# Side-chain variants of a nanobody designed against a PRC-barrel protein

The target was a PRC-barrel domain-containing protein from Aureimonas.

Target sequence: MHRMILAATSALLLSGAAVQAQQAAAVEVNENVMLMPWNKSVDAIEGAKVLKSGDGVELGEVEAVLGTDANTPVALVVDFKGTTTGFTGSKVIPIDRFSPDGNRLTLTTSAAEIASFPEYAG

Starting nanobody, numbered sequentially along the chain: QVQLVETGGGLVQPGGSLRLSCTASGYTFENKDMNWVRQAPGKGLEWLSSIYHDGSTTTYADSVKGRFTISRDNAKNTLYLQMNSLQPDDTAVYFCARARGRINPDDLSYWGQGTQVTVSS

Here is the predicted structure of the unmutated complex.
Amino acid sequence: MHRMILAATSALLLSGAAVQAQQAAAVEVNENVMLMPWNKSVDAIEGAKVLKSGDGVELGEVEAVLGTDANTPVALVVDFKGTTTGFTGSKVIPIDRFSPDGNRLTLTTSAAEIASFPEYAG
Amino acid sequence: QVQLVETGGGLVQPGGSLRLSCTASGYTFENKDMNWVRQAPGKGLEWLSSIYHDGSTTTYADSVKGRFTISRDNAKNTLYLQMNSLQPDDTAVYFCARARGRINPDDLSYWGQGTQVTVSS
Repeated sequence: MHRMILAATSALLLSGAAVQAQQAAAVEVNENVMLMPWNKSVDAIEGAKVLKSGDGVELGEVEAVLGTDANTPVALVVDFKGTTTGFTGSKVIPIDRFSPDGNRLTLTTSAAEIASFPEYAG
Repeated sequence: QVQLVETGGGLVQPGGSLRLSCTASGYTFENKDMNWVRQAPGKGLEWLSSIYHDGSTTTYADSVKGRFTISRDNAKNTLYLQMNSLQPDDTAVYFCARARGRINPDDLSYWGQGTQVTVSS
């Protein structure tokens, strides 16, 4: 249950989605496109502040919404401020790691998972 | 539908001042960096200035540094350009513009109709 189970569970639950999002997310999505689970447009999400789940510490901002084409969003590029340990760089993160919170987003993930996401080469 | 509308142009004497406004609608203005660009008669587009979405950082072309000041009021969805010490070479149509996204900031895809500034007699 301790580290092994948590690590294995995290790897199984996250690595598949993370790989698909990373591989597929090469195109900047058009601003008018809706992220239907959230009922928010790409326009509303670009530039939004990203908060850490649990304590609400500001981690950074959404730099872009990426997709498999201009109409199919799958990931967010987050430009981290770098003021929180393990949350650094410009990372491509699957959309399902985020939850909307008004005009901001909450990111639920670990620093270890953040390290596994690709750097955005822009 | 993104709309950018510039106002405040007009005729001014050399050494004079004008303040341009750009009213934005149809998008989340406070999340987007903004730019001023001009086009003199018979010439290409000249980028003048950019401002970050939160107003924290501004940049200027050498041709306008010290004379022009970009600012924004996110509560009013309005971008400004204060132009001082205007010269005949500043005669142009002035546009506000923004990039399609934040990744390619030089790819200005949304433009206003422009406002004419004429420095003369």

All structures, and whether each change favored or hindered binding, were computed predictions that were not checked by experiment.

(1) Swapping binder tyrosine 27 to phenylalanine, in CDR1, was predicted to be harmless but brought no gain, so the starting design remained the running best. Both rings only grazed target Asp43, suggesting that the tyrosine hydroxyl contributed little.

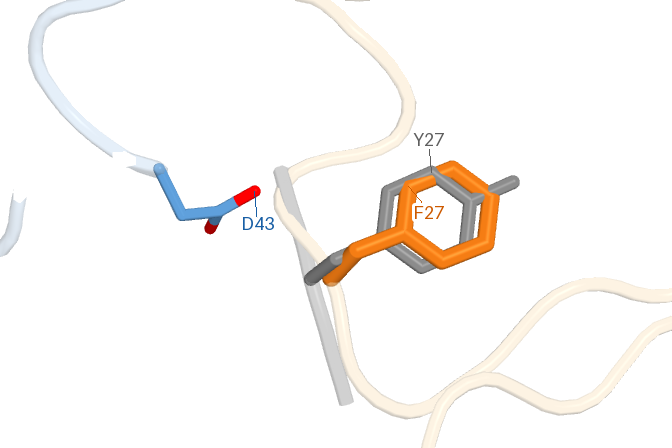
Tyrosine 27 to phenylalanine beside target Asp43, with the old side chain in gray, the new one in orange and the target in blue. The close-ups each come from a single predicted structure, whose polar contacts are dashed; the description keeps to bonds found in a majority of the models.

(2) A variant combining arginine 98 to tyrosine and tyrosine 110 to leucine, both in CDR3, ranked lower. Arg98 had formed a salt bridge with target Glu31, which binder Tyr110 only brushed. The variant could not be placed reliably on the target. Loss of the charge pair was a plausible cause, although the swaps were not separated.

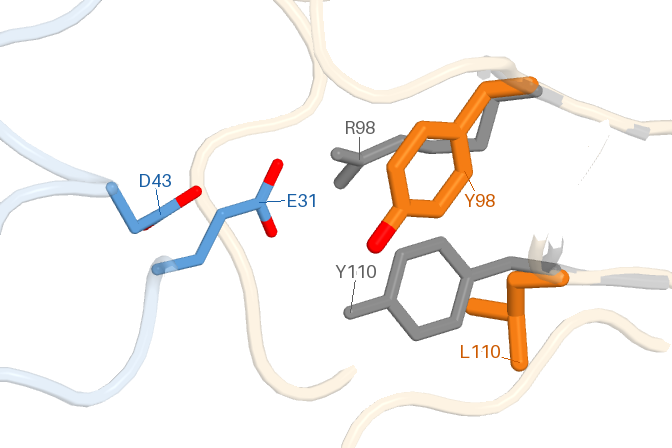
Arginine 98 to tyrosine and tyrosine 110 to leucine, overlaid on the earlier pose, with target Glu31 and Asp43.

(3) Changing arginine 102 to asparagine in CDR3 lowered predicted affinity. On the target, the arginine had made salt bridges to Glu61 and Glu63, hydrogen-bonded to the Val62 backbone and rested against Gly47 and Glu63. No dependable model of the new complex emerged, but a short, neutral amide probably suited this acidic strand less well.

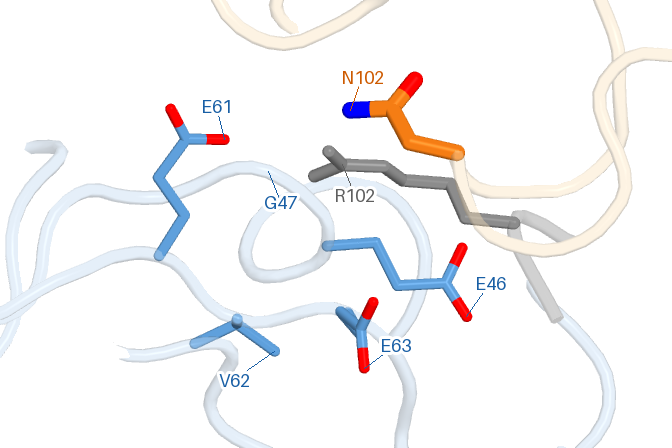
Arginine 102 to asparagine, with target Gly47, Glu61, Val62 and Glu63.

(4) The CDR1 swap of threonine 28 to isoleucine was predicted to be helpful and entered the running best. Hydrogen bonds to target Asp43 gave way to packing against target Ala44 and Asn103, which may have favored a nonpolar side chain. Nearby, binder Lys32 gained packing against target Asp43 and a hydrogen bond to the Glu46 backbone, while binder Asn31 lost its contacts with Glu46. Binder Arg98 moved its salt bridge from target Glu31 to Asp43.

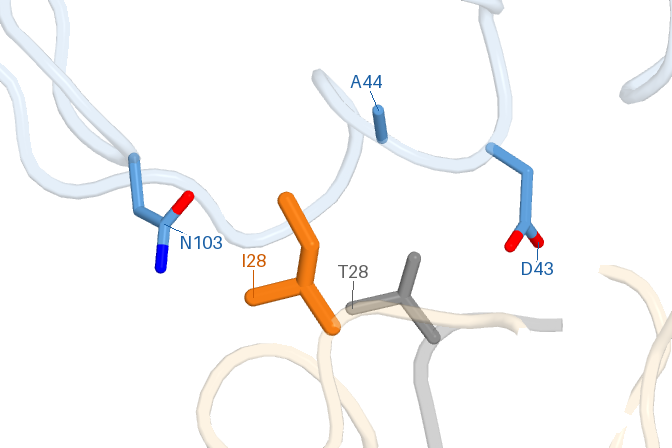
Threonine 28 to isoleucine, with target Asp43, Ala44 and Asn103.

(5) With lysine 32 to serine in CDR1, predicted affinity was far lower. The lysine had lain against target Asp43, paired with its charge and hydrogen-bonded to the backbones of Asp43 and Glu46. The variant's binding geometry was uncertain, but serine presumably lacked both the reach and the charge for this role.

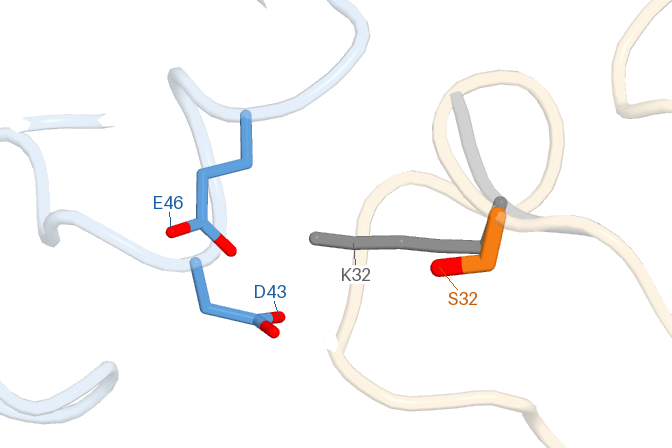
Lysine 32 to serine, overlaid on the earlier pose, with target Asp43 and Glu46.

(6) Swapping isoleucine 103 to leucine in CDR3 gave a variant that ranked higher and became the running best. Both isomers sat against target Glu28, Ala64 and Tyr120, so the contacts did not explain the gain. Leucine branches farther from the backbone and may have fitted the patch more comfortably.

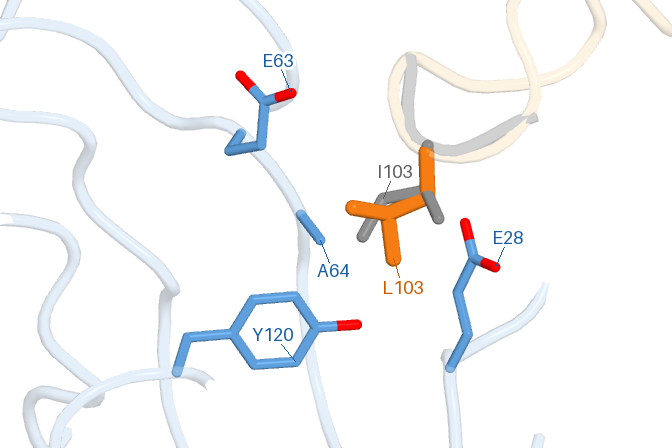
Isoleucine 103 to leucine, with target Glu28, Glu63, Ala64 and Tyr120.

(7) Arginine 102 to histidine was predicted to be harmful. The new residue touched target Glu46 and Glu63 and hydrogen-bonded to Glu46 through its own backbone, while binder Asn31 gained contact with target Ala48. However, the salt bridges to target Glu61 and Glu63 disappeared. Like asparagine, histidine is shorter than arginine and usually neutral, so both results pointed to a need for a long, positive side chain.

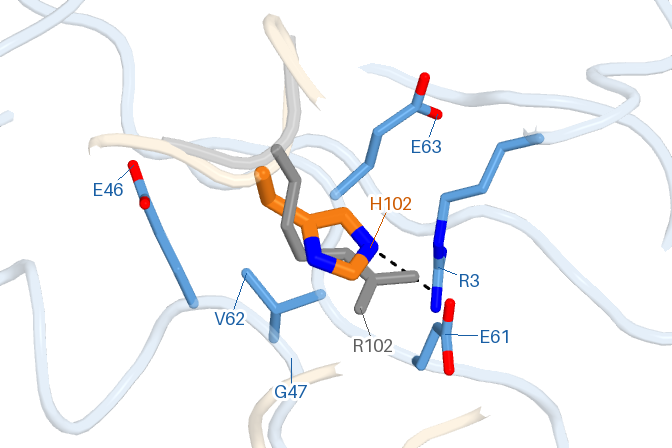
Arginine 102 to histidine, with target Glu46, Gly47, Glu61 and Glu63.

(8) The variant carrying tyrosine 27 to lysine ranked far lower. It had no reliable placement, and the tyrosine's marginal contact with target Asp43 did not account for so large a drop. Since phenylalanine had been tolerated, the ring may have supported the shape of CDR1.

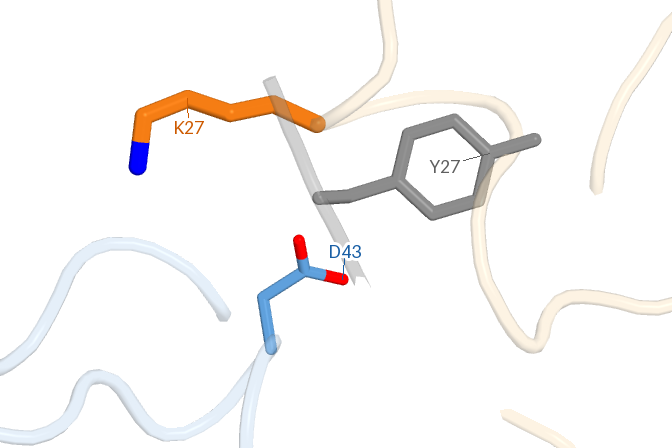
Tyrosine 27 to lysine, with target Asp43.

(9) Together, lysine 32 to tyrosine and leucine 103 to aspartate were predicted to be very harmful. The complex could not be modelled with confidence. Tyrosine removed the charge that had paired with target Asp43, while aspartate put an acid where leucine had met target Glu28, Ala64 and Tyr120. Either swap, or both, could have been responsible.

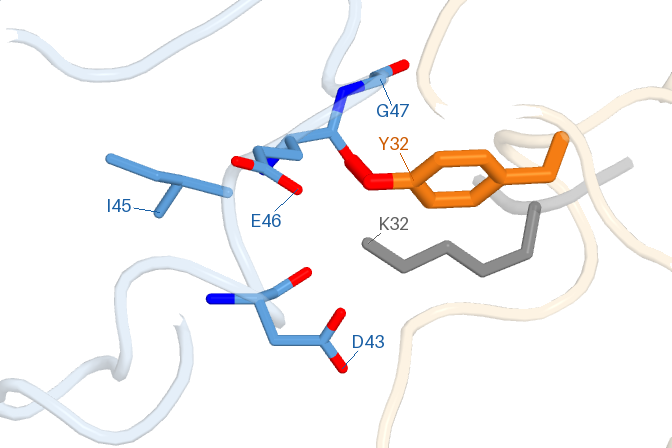
Lysine 32 to tyrosine, with target Asp43, Ile45, Glu46 and Gly47.

(10) Predicted affinity was much lower after swapping arginine 98 to lysine. Arginine had formed a salt bridge with target Asp43, and no trustworthy arrangement was found with lysine. Positive charge alone thus seemed insufficient, perhaps because the site depended on the reach and hydrogen-bonding geometry of arginine's flat guanidinium group.

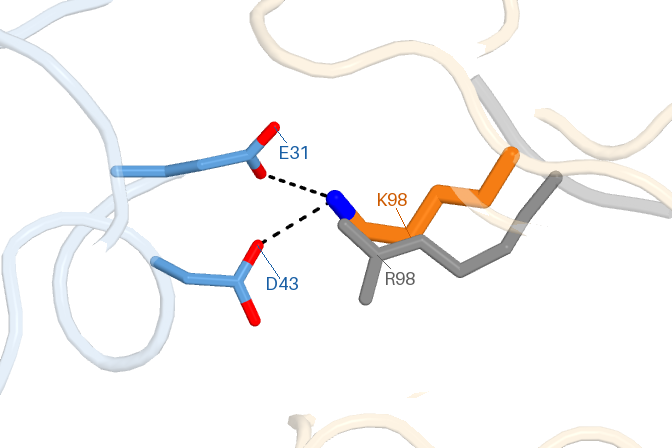
Arginine 98 to lysine, with target Glu31 and Asp43.

(11) A CDR1 variant pairing glutamate 30 to asparagine with asparagine 31 to aspartate ranked far lower. Glu30 had hydrogen-bonded to target Asn103, and Asn31 had bonded to the backbone of target Ala44 and touched Gly47. The new contacts could not be assigned. An acid at position 31 may have been unwelcome near target Asp43 and Glu46, but neither swap was tested alone.

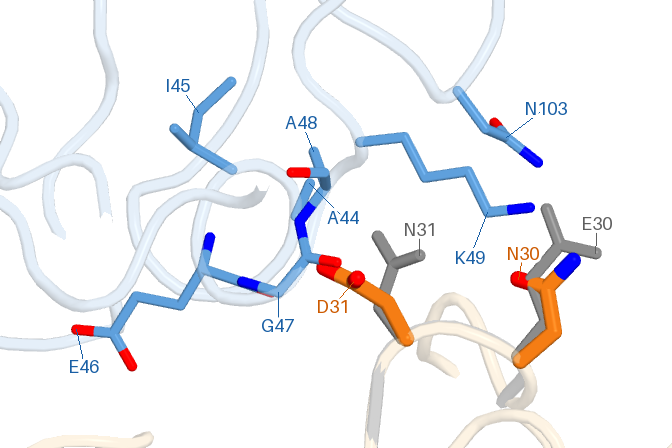
Glutamate 30 to asparagine and asparagine 31 to aspartate, overlaid on the earlier pose, with target Ala44 through Lys49 and Asn103.

(12) In CDR2, histidine 53 to tyrosine lowered predicted affinity. Both side chains touched and hydrogen-bonded to target Glu61. Elsewhere, binder Lys32 gained a salt bridge to target Glu46, and binder Arg100 gained a hydrogen bond to the target's Val29 backbone and contact with Asn30. Binder Arg102, however, lost its packing against target Gly47 and Glu63 and its salt bridge to Glu63. The larger ring may have cost more by unsettling Arg102 than the added contacts returned.

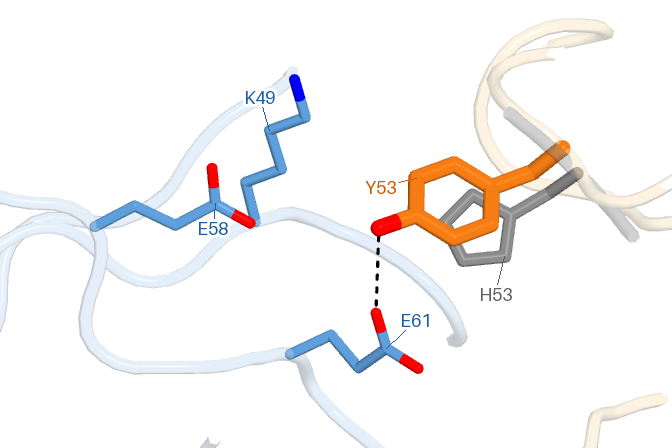
Histidine 53 to tyrosine, with target Lys49, Glu58 and Glu61.

(13) Combining arginine 98 to tyrosine with arginine 100 to glutamate in CDR3 was predicted to be strongly harmful. These arginines had formed salt bridges with target Asp43 and Glu31, respectively, and the variant found no convincing position on the target. Glutamate might have repelled Glu31, although its effect could not be distinguished from the loss of Arg98.

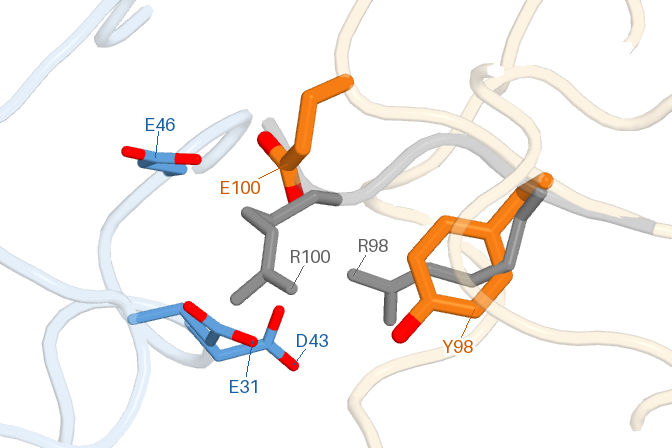
Arginine 98 to tyrosine and arginine 100 to glutamate, overlaid on the earlier pose, with target Glu31, Asp43 and Glu46.

(14) Swapping tyrosine 27 to arginine left predicted affinity far lower. Tyrosine had scarcely reached target Asp43, and the variant's orientation was unresolved, so contacts again offered little explanation. As with lysine, a positive charge near that acid apparently could not replace the aromatic ring.

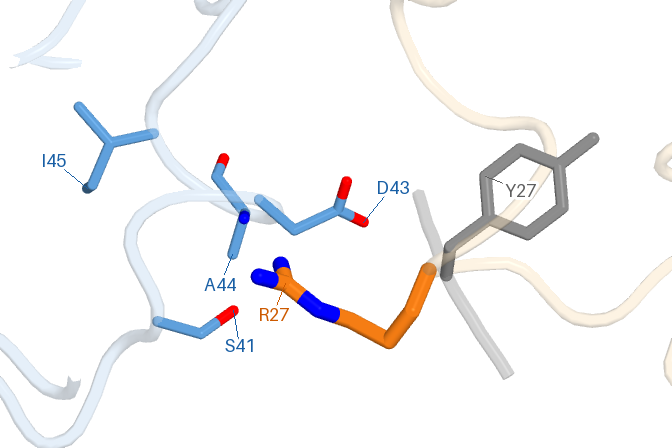
Tyrosine 27 to arginine, overlaid on the earlier pose, with target Ser41, Asp43, Ala44 and Ile45.

(15) The variant with glutamate 30 to aspartate and asparagine 31 to phenylalanine ranked far higher and became the running best. Asp30 made no steady target contact, whereas Phe31 lay across target Ala44, Gly47, Ala48 and Asn103. The former hydrogen bonds from both positions were lost. Binder Ile28 also lost contact with target Asn103, and the backbone of binder Arg102 gained a hydrogen bond to target Glu46. Burial of a ring against small alanine and glycine residues was a plausible explanation, but neither swap could be credited alone.

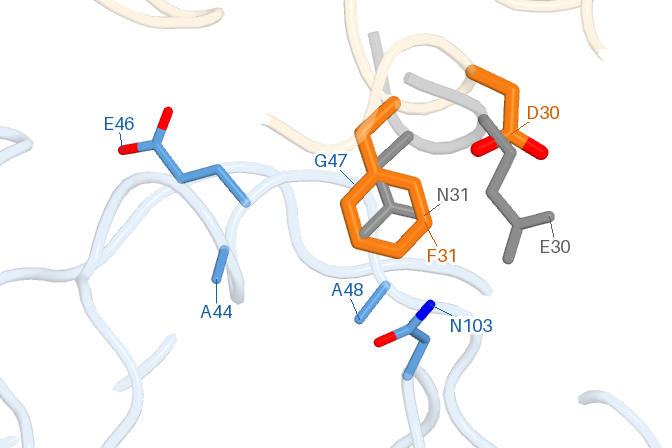
Glutamate 30 to aspartate and asparagine 31 to phenylalanine, with target Ala44, Glu46, Gly47, Ala48 and Asn103.

Variant 15 was the best overall, carrying threonine 28 to isoleucine, glutamate 30 to aspartate, asparagine 31 to phenylalanine and isoleucine 103 to leucine. It ranked far higher than the starting design, and its interface was modelled with moderate confidence.

Final sequence: QVQLVETGGGLVQPGGSLRLSCTASGYIFDFKDMNWVRQAPGKGLEWLSSIYHDGSTTTYADSVKGRFTISRDNAKNTLYLQMNSLQPDDTAVYFCARARGRLNPDDLSYWGQGTQVTVSS

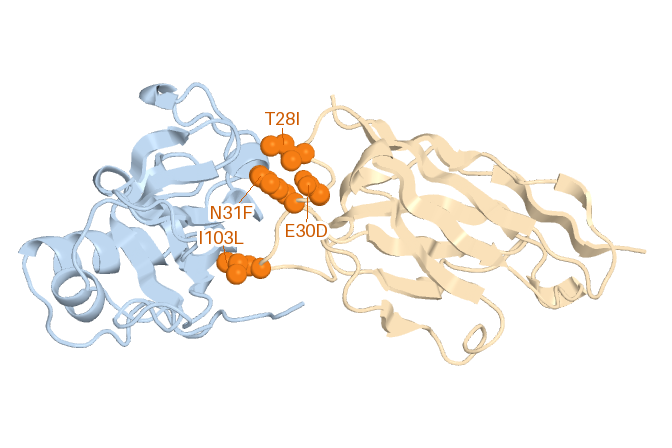
The final complex, with the target in pale blue, the binder in pale orange and side chains that differ from the start as orange spheres.

Overall, the predictions favored a binder that met this target's acids with long, positive side chains: Lys32 and Arg98 at target Asp43, Arg102 at target Glu61 and Glu63, and, with less direct support, Arg100 at target Glu31. They also favored nonpolar packing, with Ile28 on the target's helical Ala44 and Leu103 against target Ala64 and Tyr120. Phe31, introduced with Asp30, covered the target's alanine and glycine patch.

Binder position 27 appeared to need an aromatic ring despite its minimal contact, and histidine was preferred to tyrosine at position 53. The predictions argued against shortening or neutralizing the basic residues, replacing Arg98 even with lysine, and placing a positive charge at position 27. Acids at binder positions 31, 100 and 103 also appeared unfavorable, although each was examined only alongside another swap.